Side chain replacements in a minibinder against Pseudomonas SdhE

A glutamate stands out in this site on the FAD assembly factor SdhE from Pseudomonas, because it puts a negative charge among leucine, valine, phenylalanine and methionine side chains. The binder facing it is a helical minibinder of 93 residues. All the structures and binding outcomes here are computed, not measured.

Target sequence: MVEDVELNRLYWHSRRGMLELDVLLVPFVREVYPHLNDVDRDLYRRLLTCEDQDMFGWFMQRAESEDAELQRMVRMILDRVQPK

Starting binder sequence: SGLSPEEEYERERREALGIARALILMSAVAREFGDDEAPAEFLRAIRRAGSLRAAAGVSLRYLKIFKANFPGVSDEAKREFDSIKRDLEEVLQ

Co-folded model of the target and the binder:
């Protein structure tokens, strides 16, 4: 199916070869992304176009993205791996 | 390994999420106490581990080290340390 092909491509792009990002992004794209609406799916795809070091700084909460939409996606990913 | 593909996926998923949870918790605790070197040391250790399963084992070891070195953390942080430790111990047995 076309959606399955797009998910497989997205899975490949989510695997950055950087362990600290891969452990956050790969489970998210496999388990959460398929259930997101179109706006949030597009936002995740936009997040993947960012530099690895920028994403890492955001996930470690050393900085926030100046793009409020990207920062919203960062928090969505972190919500699975932080205490409530 | 003797595991079915589904069992391998579940094991790897639990390993990855355990590592991610440990990384985020340790970074938050270290920042609270102003210790930038401890999370950097942990990152170097998991990068050198050589596999996802080995990195999960390193994470378990560092959870114990962090808990011992930051005894003033909140009860919530203590519970999260114990939760991650339990999950990693289970997946690594």
């Amino acid at each position: 199916m076309v959606e399955d092909v797009e998910l497989n491509r997205l899975y490949w792009h989510s695997r950055r070869g950087m362990l600290e990002l891969d452990v956050l992004l790969v489970p998210f794209v496999r388990e959460v992304y398929p259930h997101l609406n179109d706006v949030d799916r597009d936002l995740y795809r936009r997040l993947l176009t960012c530099e690895d070091q920028d994403m890492f700084g955001w996930f470690m909460q050393r900085a926030e993205s100046e793009d409020a939409e990207l920062q919203r996606m960062v928090r969505m990913i972190l919500d699975r791996v932080q205490p409530k | 390994s003797g595991l079915s593909p589904e069992e391998e996926y579940e094991r790897e998923r639990r390993e990855a999420l355990g590592i991610a949870r440990a990384l985020i918790l340790m970074s938050a605790v270290a920042r609270e106490f102003g210790d930038d070197e401890a999370p950097a040391e942990f990152l170097r250790a998991i990068r050198r581990a050589g596999s996802l399963r080995a990195a999960a084992g390193v994470s378990l070891r560092y959870l114990k080290i962090f808990k011992a070195n930051f005894p003033g953390v909140s009860d919530e942080a203590k519970r999260e340390f114990d939760s991650i430790k339990r999950d990693l111990e289970e997946v690594l047995q």

That glutamate is target E20, and it forms a salt bridge with R47 on the binder's second helix, where L43 and I46 add nonpolar contacts. The binder's first helix supplies most of the remaining interface, laying A16, I19, A20, L23 and I24 across a surface that includes target V23, L24, M60, L78 and V81. Each mutant is made from, and compared with, the working design, meaning the best one so far. Replacements are always in the binder.

For the binder carrying M26A, predicted association with the target is on par with the starting design. Neither methionine nor alanine at this first-helix position keeps a steady contact with SdhE, so there appears to be little to lose. The replacement is not kept.

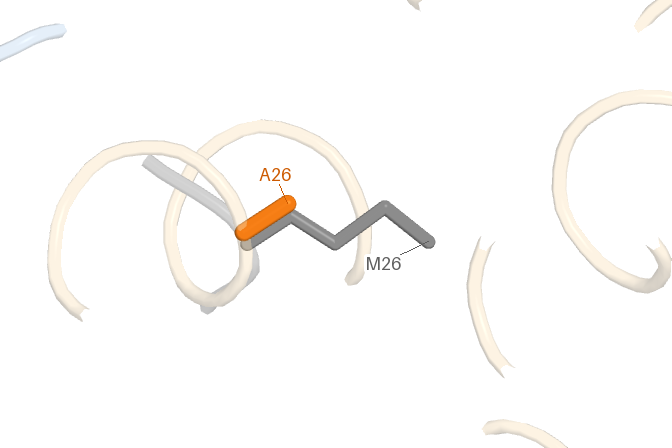
M26A, with no target residue near enough to draw; close-ups show the old side chain in gray, the new one in orange and any target residues in blue. Dashes in these pictures mark polar contacts in a single prediction; the discussion ignores those that don't recur across predictions.

With R21F and L43R, the binder is predicted to grip the target less well. Binder R21 normally rests against target V81, and binder L43 against target E20 and F56. The mutant cannot be placed reliably, so its contacts are unknown. Arginine might suit the glutamate yet be a poor substitute for leucine against the aromatic ring, though either replacement could be responsible.

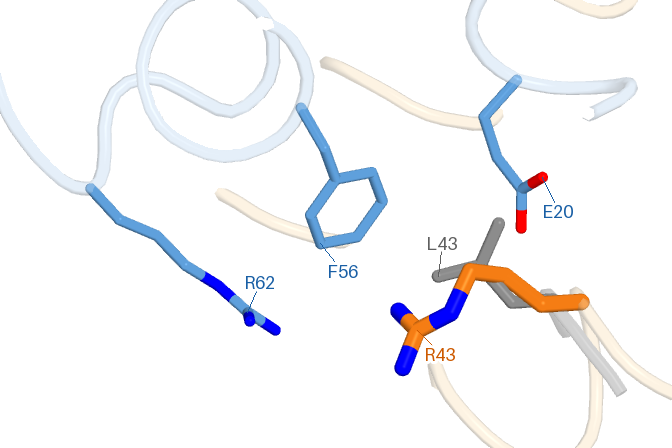
L43R beside target E20, F56 and R62.

R47K neither helps nor hurts modelled binding. Lysine makes the same salt bridge to target E20 that arginine does, which suggests that a positive charge on a long, flexible side chain is enough here. The working design retains arginine.

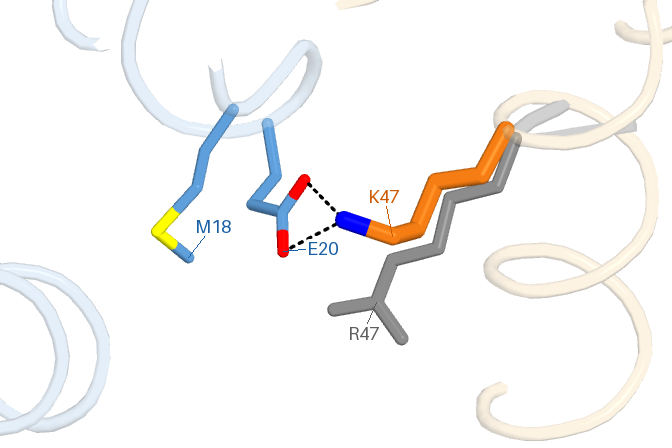
R47K with target M18 and E20.

The mutant with A20I and E80N is predicted to perform about as well as the working design. Isoleucine touches the same target V23, L24 and V81 as alanine, and asparagine stays against target P83. Nearby, binder L17 moves from target P27 to V81, and binder R21 gains a hydrogen bond to that valine's backbone, while binder I19 and L23 lose target V23 and E20, respectively. The gains and losses may simply cancel, and neither replacement is kept.

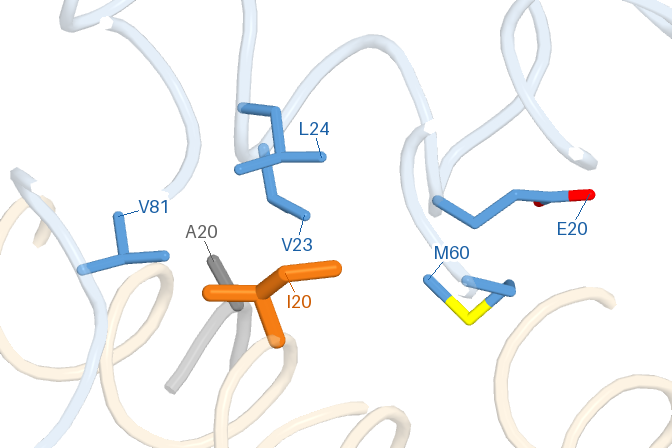
A20I among target E20, V23, L24, M60 and V81.

Pairing L17F with L43I has essentially no computed effect. At binder position 17, phenylalanine trades leucine's contact with target P27 for R80 and V81. At position 43, isoleucine holds on to target F56 but loses E20, and binder I24 picks up target L24. Both positions seem to tolerate another hydrophobic shape, but the working design stays as it is.

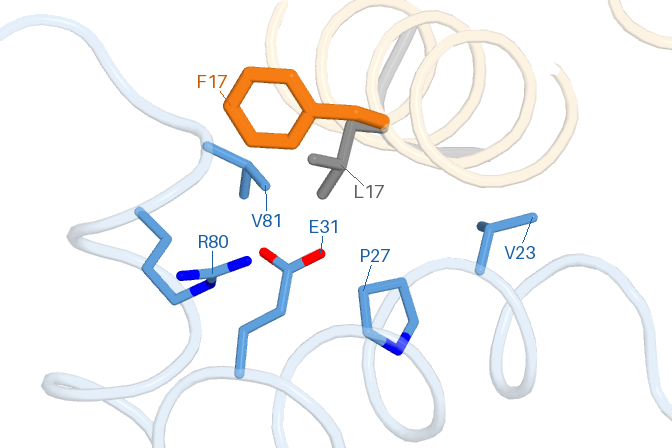
L17F with target V23, P27, E31, R80 and V81.

The model suggests that L43D with A55T greatly hinders recognition of the target. Binder L43 lies against target E20 and F56, while A55, on the third helix, only grazes target L19. No dependable bound arrangement emerges for the mutant. Aspartate is the likelier culprit, since it would remove nonpolar packing and set one carboxylate beside another, but it is not tested alone.

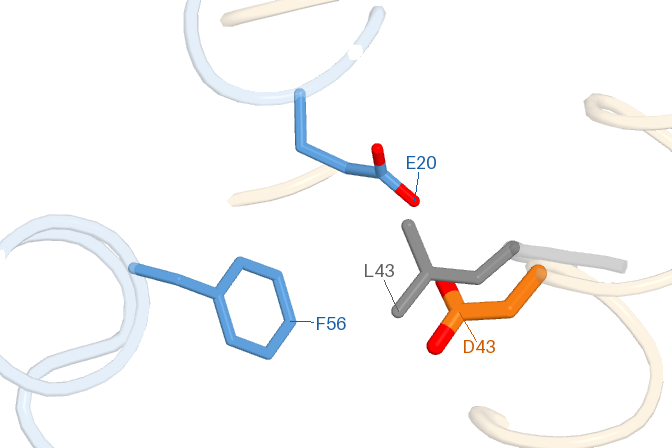
L43D next to target E20 and F56.

For the binder carrying R21M and R31W, predicted association is weaker than for the working design. Both arginines are on the first helix, R21 touching target V81 and R31 donating a hydrogen bond to the backbone of target M60. The new contacts are uncertain. A rigid indole may struggle to reach a backbone carbonyl as arginine does, although the pair also removes two positive charges at once.

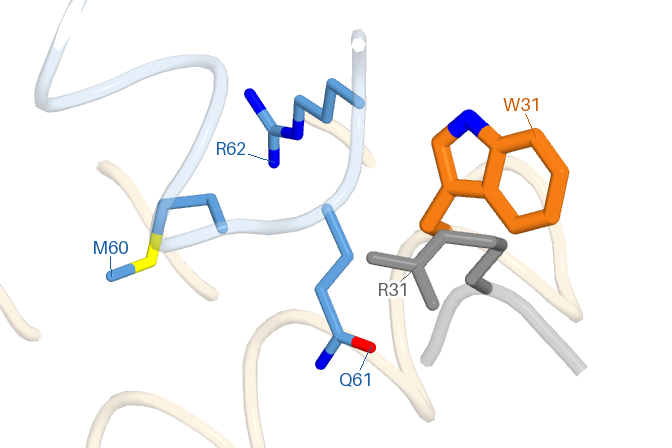
R31W near target M60, Q61 and R62.

With A20M and I24H, the expected grip on the target is far worse. The original residues cover adjoining ground, binder A20 on target V23, L24 and V81, and binder I24 on target M60, L78 and Q82. The model does not settle on a complex for this mutant. A long methionine could crowd the first patch, and a polar histidine could be a poor match for the second.

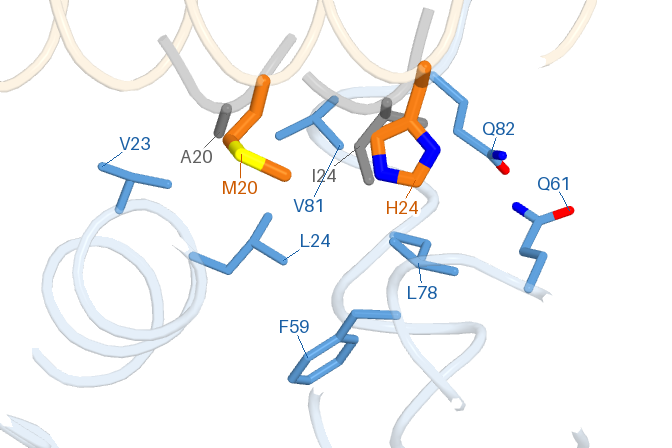
I24H and A20M with target V23, L24, F59, Q61, L78, V81 and Q82.

L23Y hurts predicted binding. Binder L23 sits against target E20 and M60, and because this is a single replacement, the loss belongs to that position. Where the tyrosine ends up is unclear, but its larger, flatter ring probably fits this space less well than leucine does.

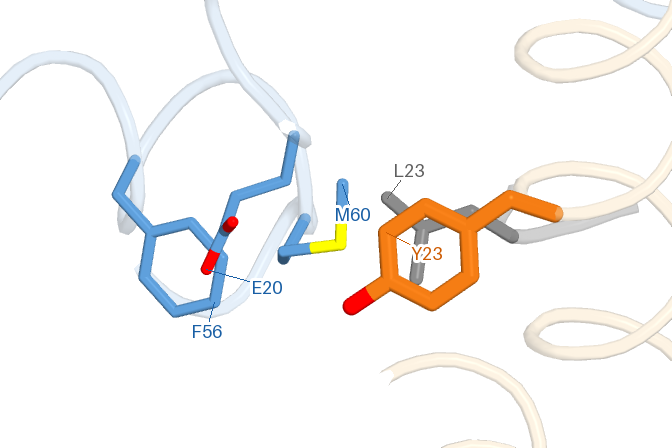
L23Y alongside target E20, F56 and M60.

The mutant combining R47Y and E80I performs worse than the working design in the predictions, and its placement is too doubtful to read contacts from. Binder E80 normally touches target P83, and binder R47 pairs with target E20. Tyrosine cannot make that salt bridge, whereas the tolerated lysine can, so the missing charge is a reasonable explanation. A contribution from E80I cannot be excluded.

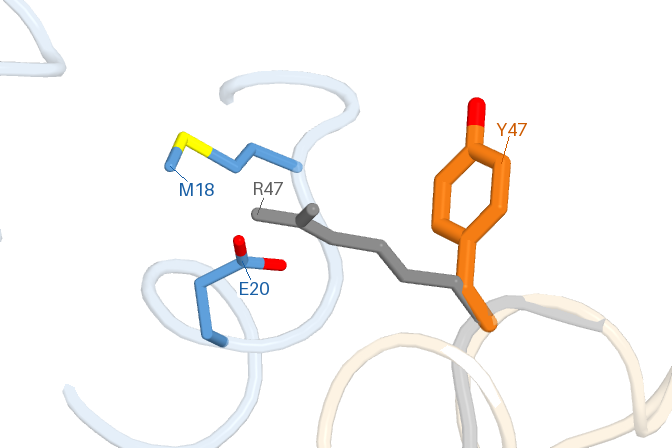
R47Y beside target M18 and E20.

A20I together with R31L is computed to be unfavorable, with no trustworthy picture of the complex. Isoleucine is accommodated against target V23, L24 and V81 when it comes with E80N, so suspicion falls on R31L. A leucine side chain cannot replace arginine's hydrogen bond to the backbone of target M60. This remains an inference, as neither replacement appears by itself.

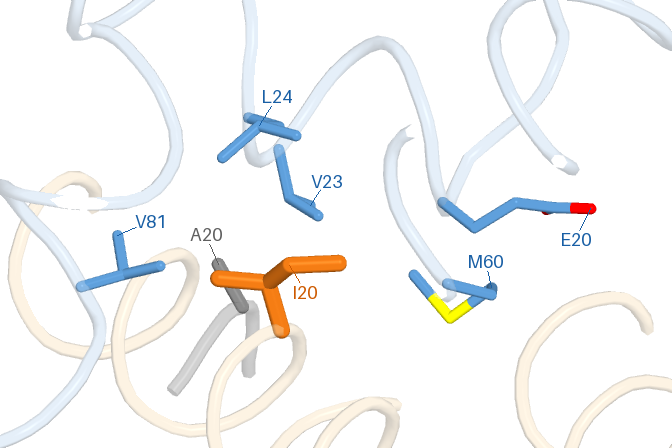
A20I with target E20, V23, L24, M60 and V81 around it.

According to the model, A20L with E76K severely hinders recognition. Binder A20 nestles against target V23, L24 and V81, and E76, on the fourth helix, touches target P83. The mutant's contacts cannot be established. Leucine may fit position 20 badly, but size alone would not explain that, because isoleucine is just as large. The charge reversal at position 76 may also matter.

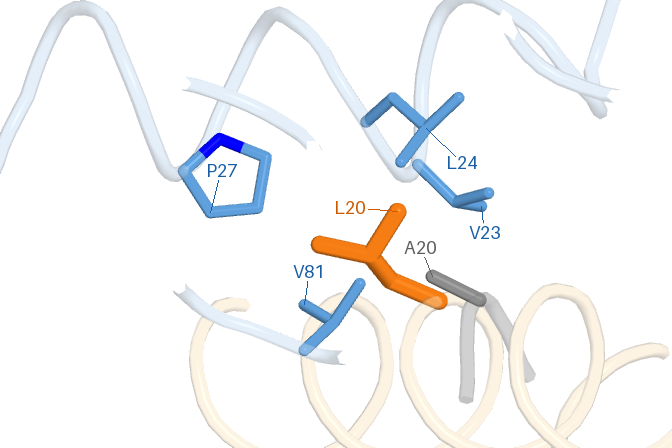
A20L near target V23, L24, P27 and V81.

For the binder carrying I24L and I46L, predicted association is favored over the working design. Binder position 24 keeps target L78 and Q82 and exchanges M60 for V81, while position 46 stays on target L19. Binder L17 also shifts from target P27 to V81. Moving a side chain's branch point changes its shape with little change in hydrophobicity, so a better fit at one or both sites is plausible. Both replacements enter the working design.

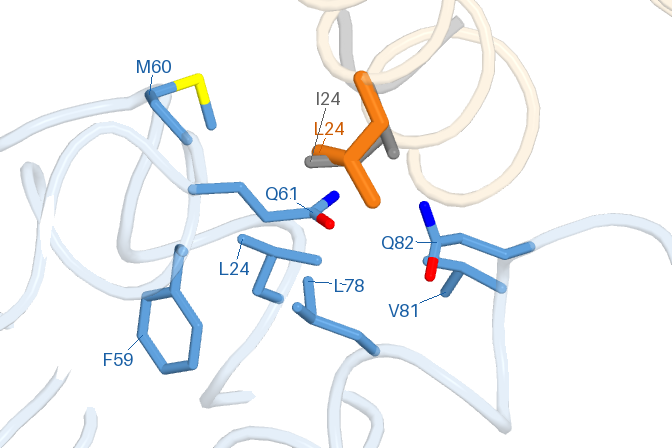
Binder I24L among target L24, F59, M60, Q61, L78, V81 and Q82.

With L17F and L23H, the binder is predicted to grip far worse than this new working design. Beforehand, binder L17 touches target V81 and binder L23 touches target E20; afterwards, the bound arrangement is unresolved. L17F is tolerated alongside L43I in the earlier background, whereas L23Y is harmful alone. That points, without proof, to histidine as another ring poorly suited to position 23.

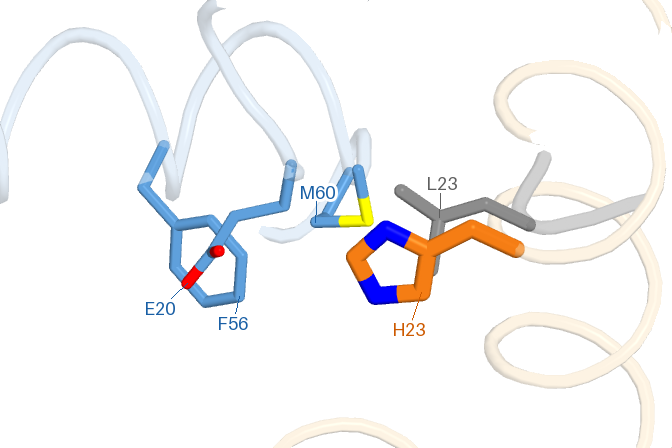
L23H with target E20, F56 and M60.

L17D greatly helps modelled binding. Leucine's contact with target V81 gives way to a salt bridge between aspartate and target R80. Binder L24 also gains target M60, and binder A20 loses target V81. The charge pair is the likely source of the benefit. In the starting complex, binder R13 lies close to target R80, so an acid here may also ease repulsion between the two arginines. L17D is carried forward.

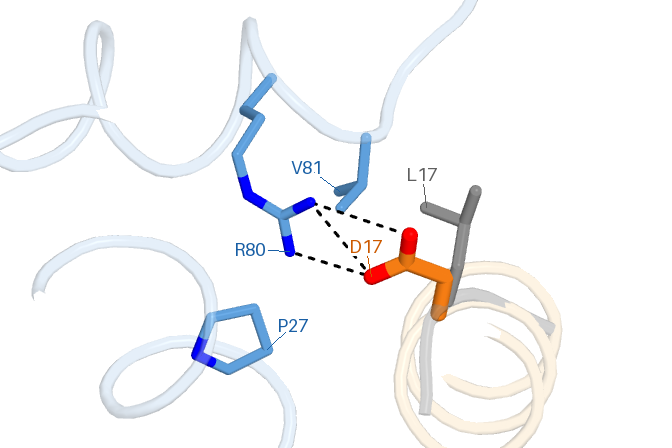
L17D beside target P27, R80 and V81.

The mutant with P39F and K85I is predicted to outperform the working design. Binder P39, on the second helix, has no lasting target contact, but phenylalanine reaches target M60. Position 85 has no steady contact with SdhE either way. Binder S27 now touches target M60 and hydrogen bonds through its own backbone to target R62, and binder R13 regains the salt bridge to target E31 that it has in the starting design. Meanwhile, binder L24 leaves target M60, and binder R31 loses its hydrogen bond to that residue. Aromatic packing on methionine is an appealing explanation, but an indirect effect of K85I is possible. Both are kept.

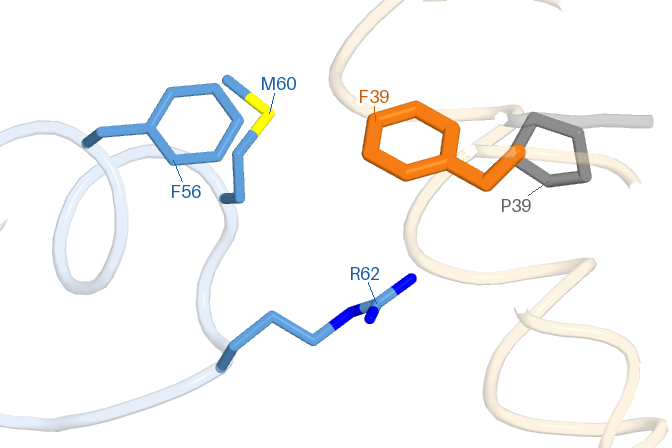
P39F near target F56, M60 and R62.

The best design overall carries L17D, I24L, P39F, I46L and K85I. It is predicted to bind far better than the start, and its interface is modelled with confidence.

Final binder sequence: SGLSPEEEYERERREADGIARALLLMSAVAREFGDDEAFAEFLRALRRAGSLRAAAGVSLRYLKIFKANFPGVSDEAKREFDSIIRDLEEVLQ

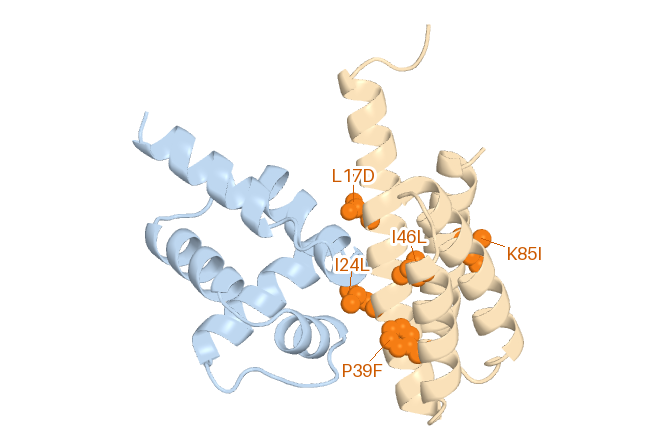
The whole final complex, with the target in pale blue, the binder in pale orange and the side chains that differ from the start as orange spheres.

For this target, the predictions favor a nonpolar center with closely matched shapes. On the binder's first helix, A16, I19 and A20 cover target V23, L23 meets target E20 and M60, and L24 meets target L78 and Q82. On the second, F39, L43 and L46 cover target M60, F56 and L19, respectively. Alanine suffices at binder position 20, and isoleucine appears acceptable there and at 43. The support for leucine at 24 and 46 and an aromatic ring at 39 comes from paired replacements.

Around that center, the predictions favor complementary charges and hydrogen bonds. The clearest case is aspartate at binder position 17 facing target R80, and either arginine or lysine serves at 47 facing target E20. In the final model, binder R13 and D36 also pair with target E31 and R62, while binder S27 and R31 hydrogen bond to the target loop running from M60 to R62.

The predictions argue against tyrosine, and probably histidine, at binder position 23. With less certainty, since the replacements come in pairs, they also disfavor a charge at 43, methionine or leucine at 20, histidine at 24, loss of the positive charge at 47, and hydrophobic substitutes for the arginines at 21 and 31.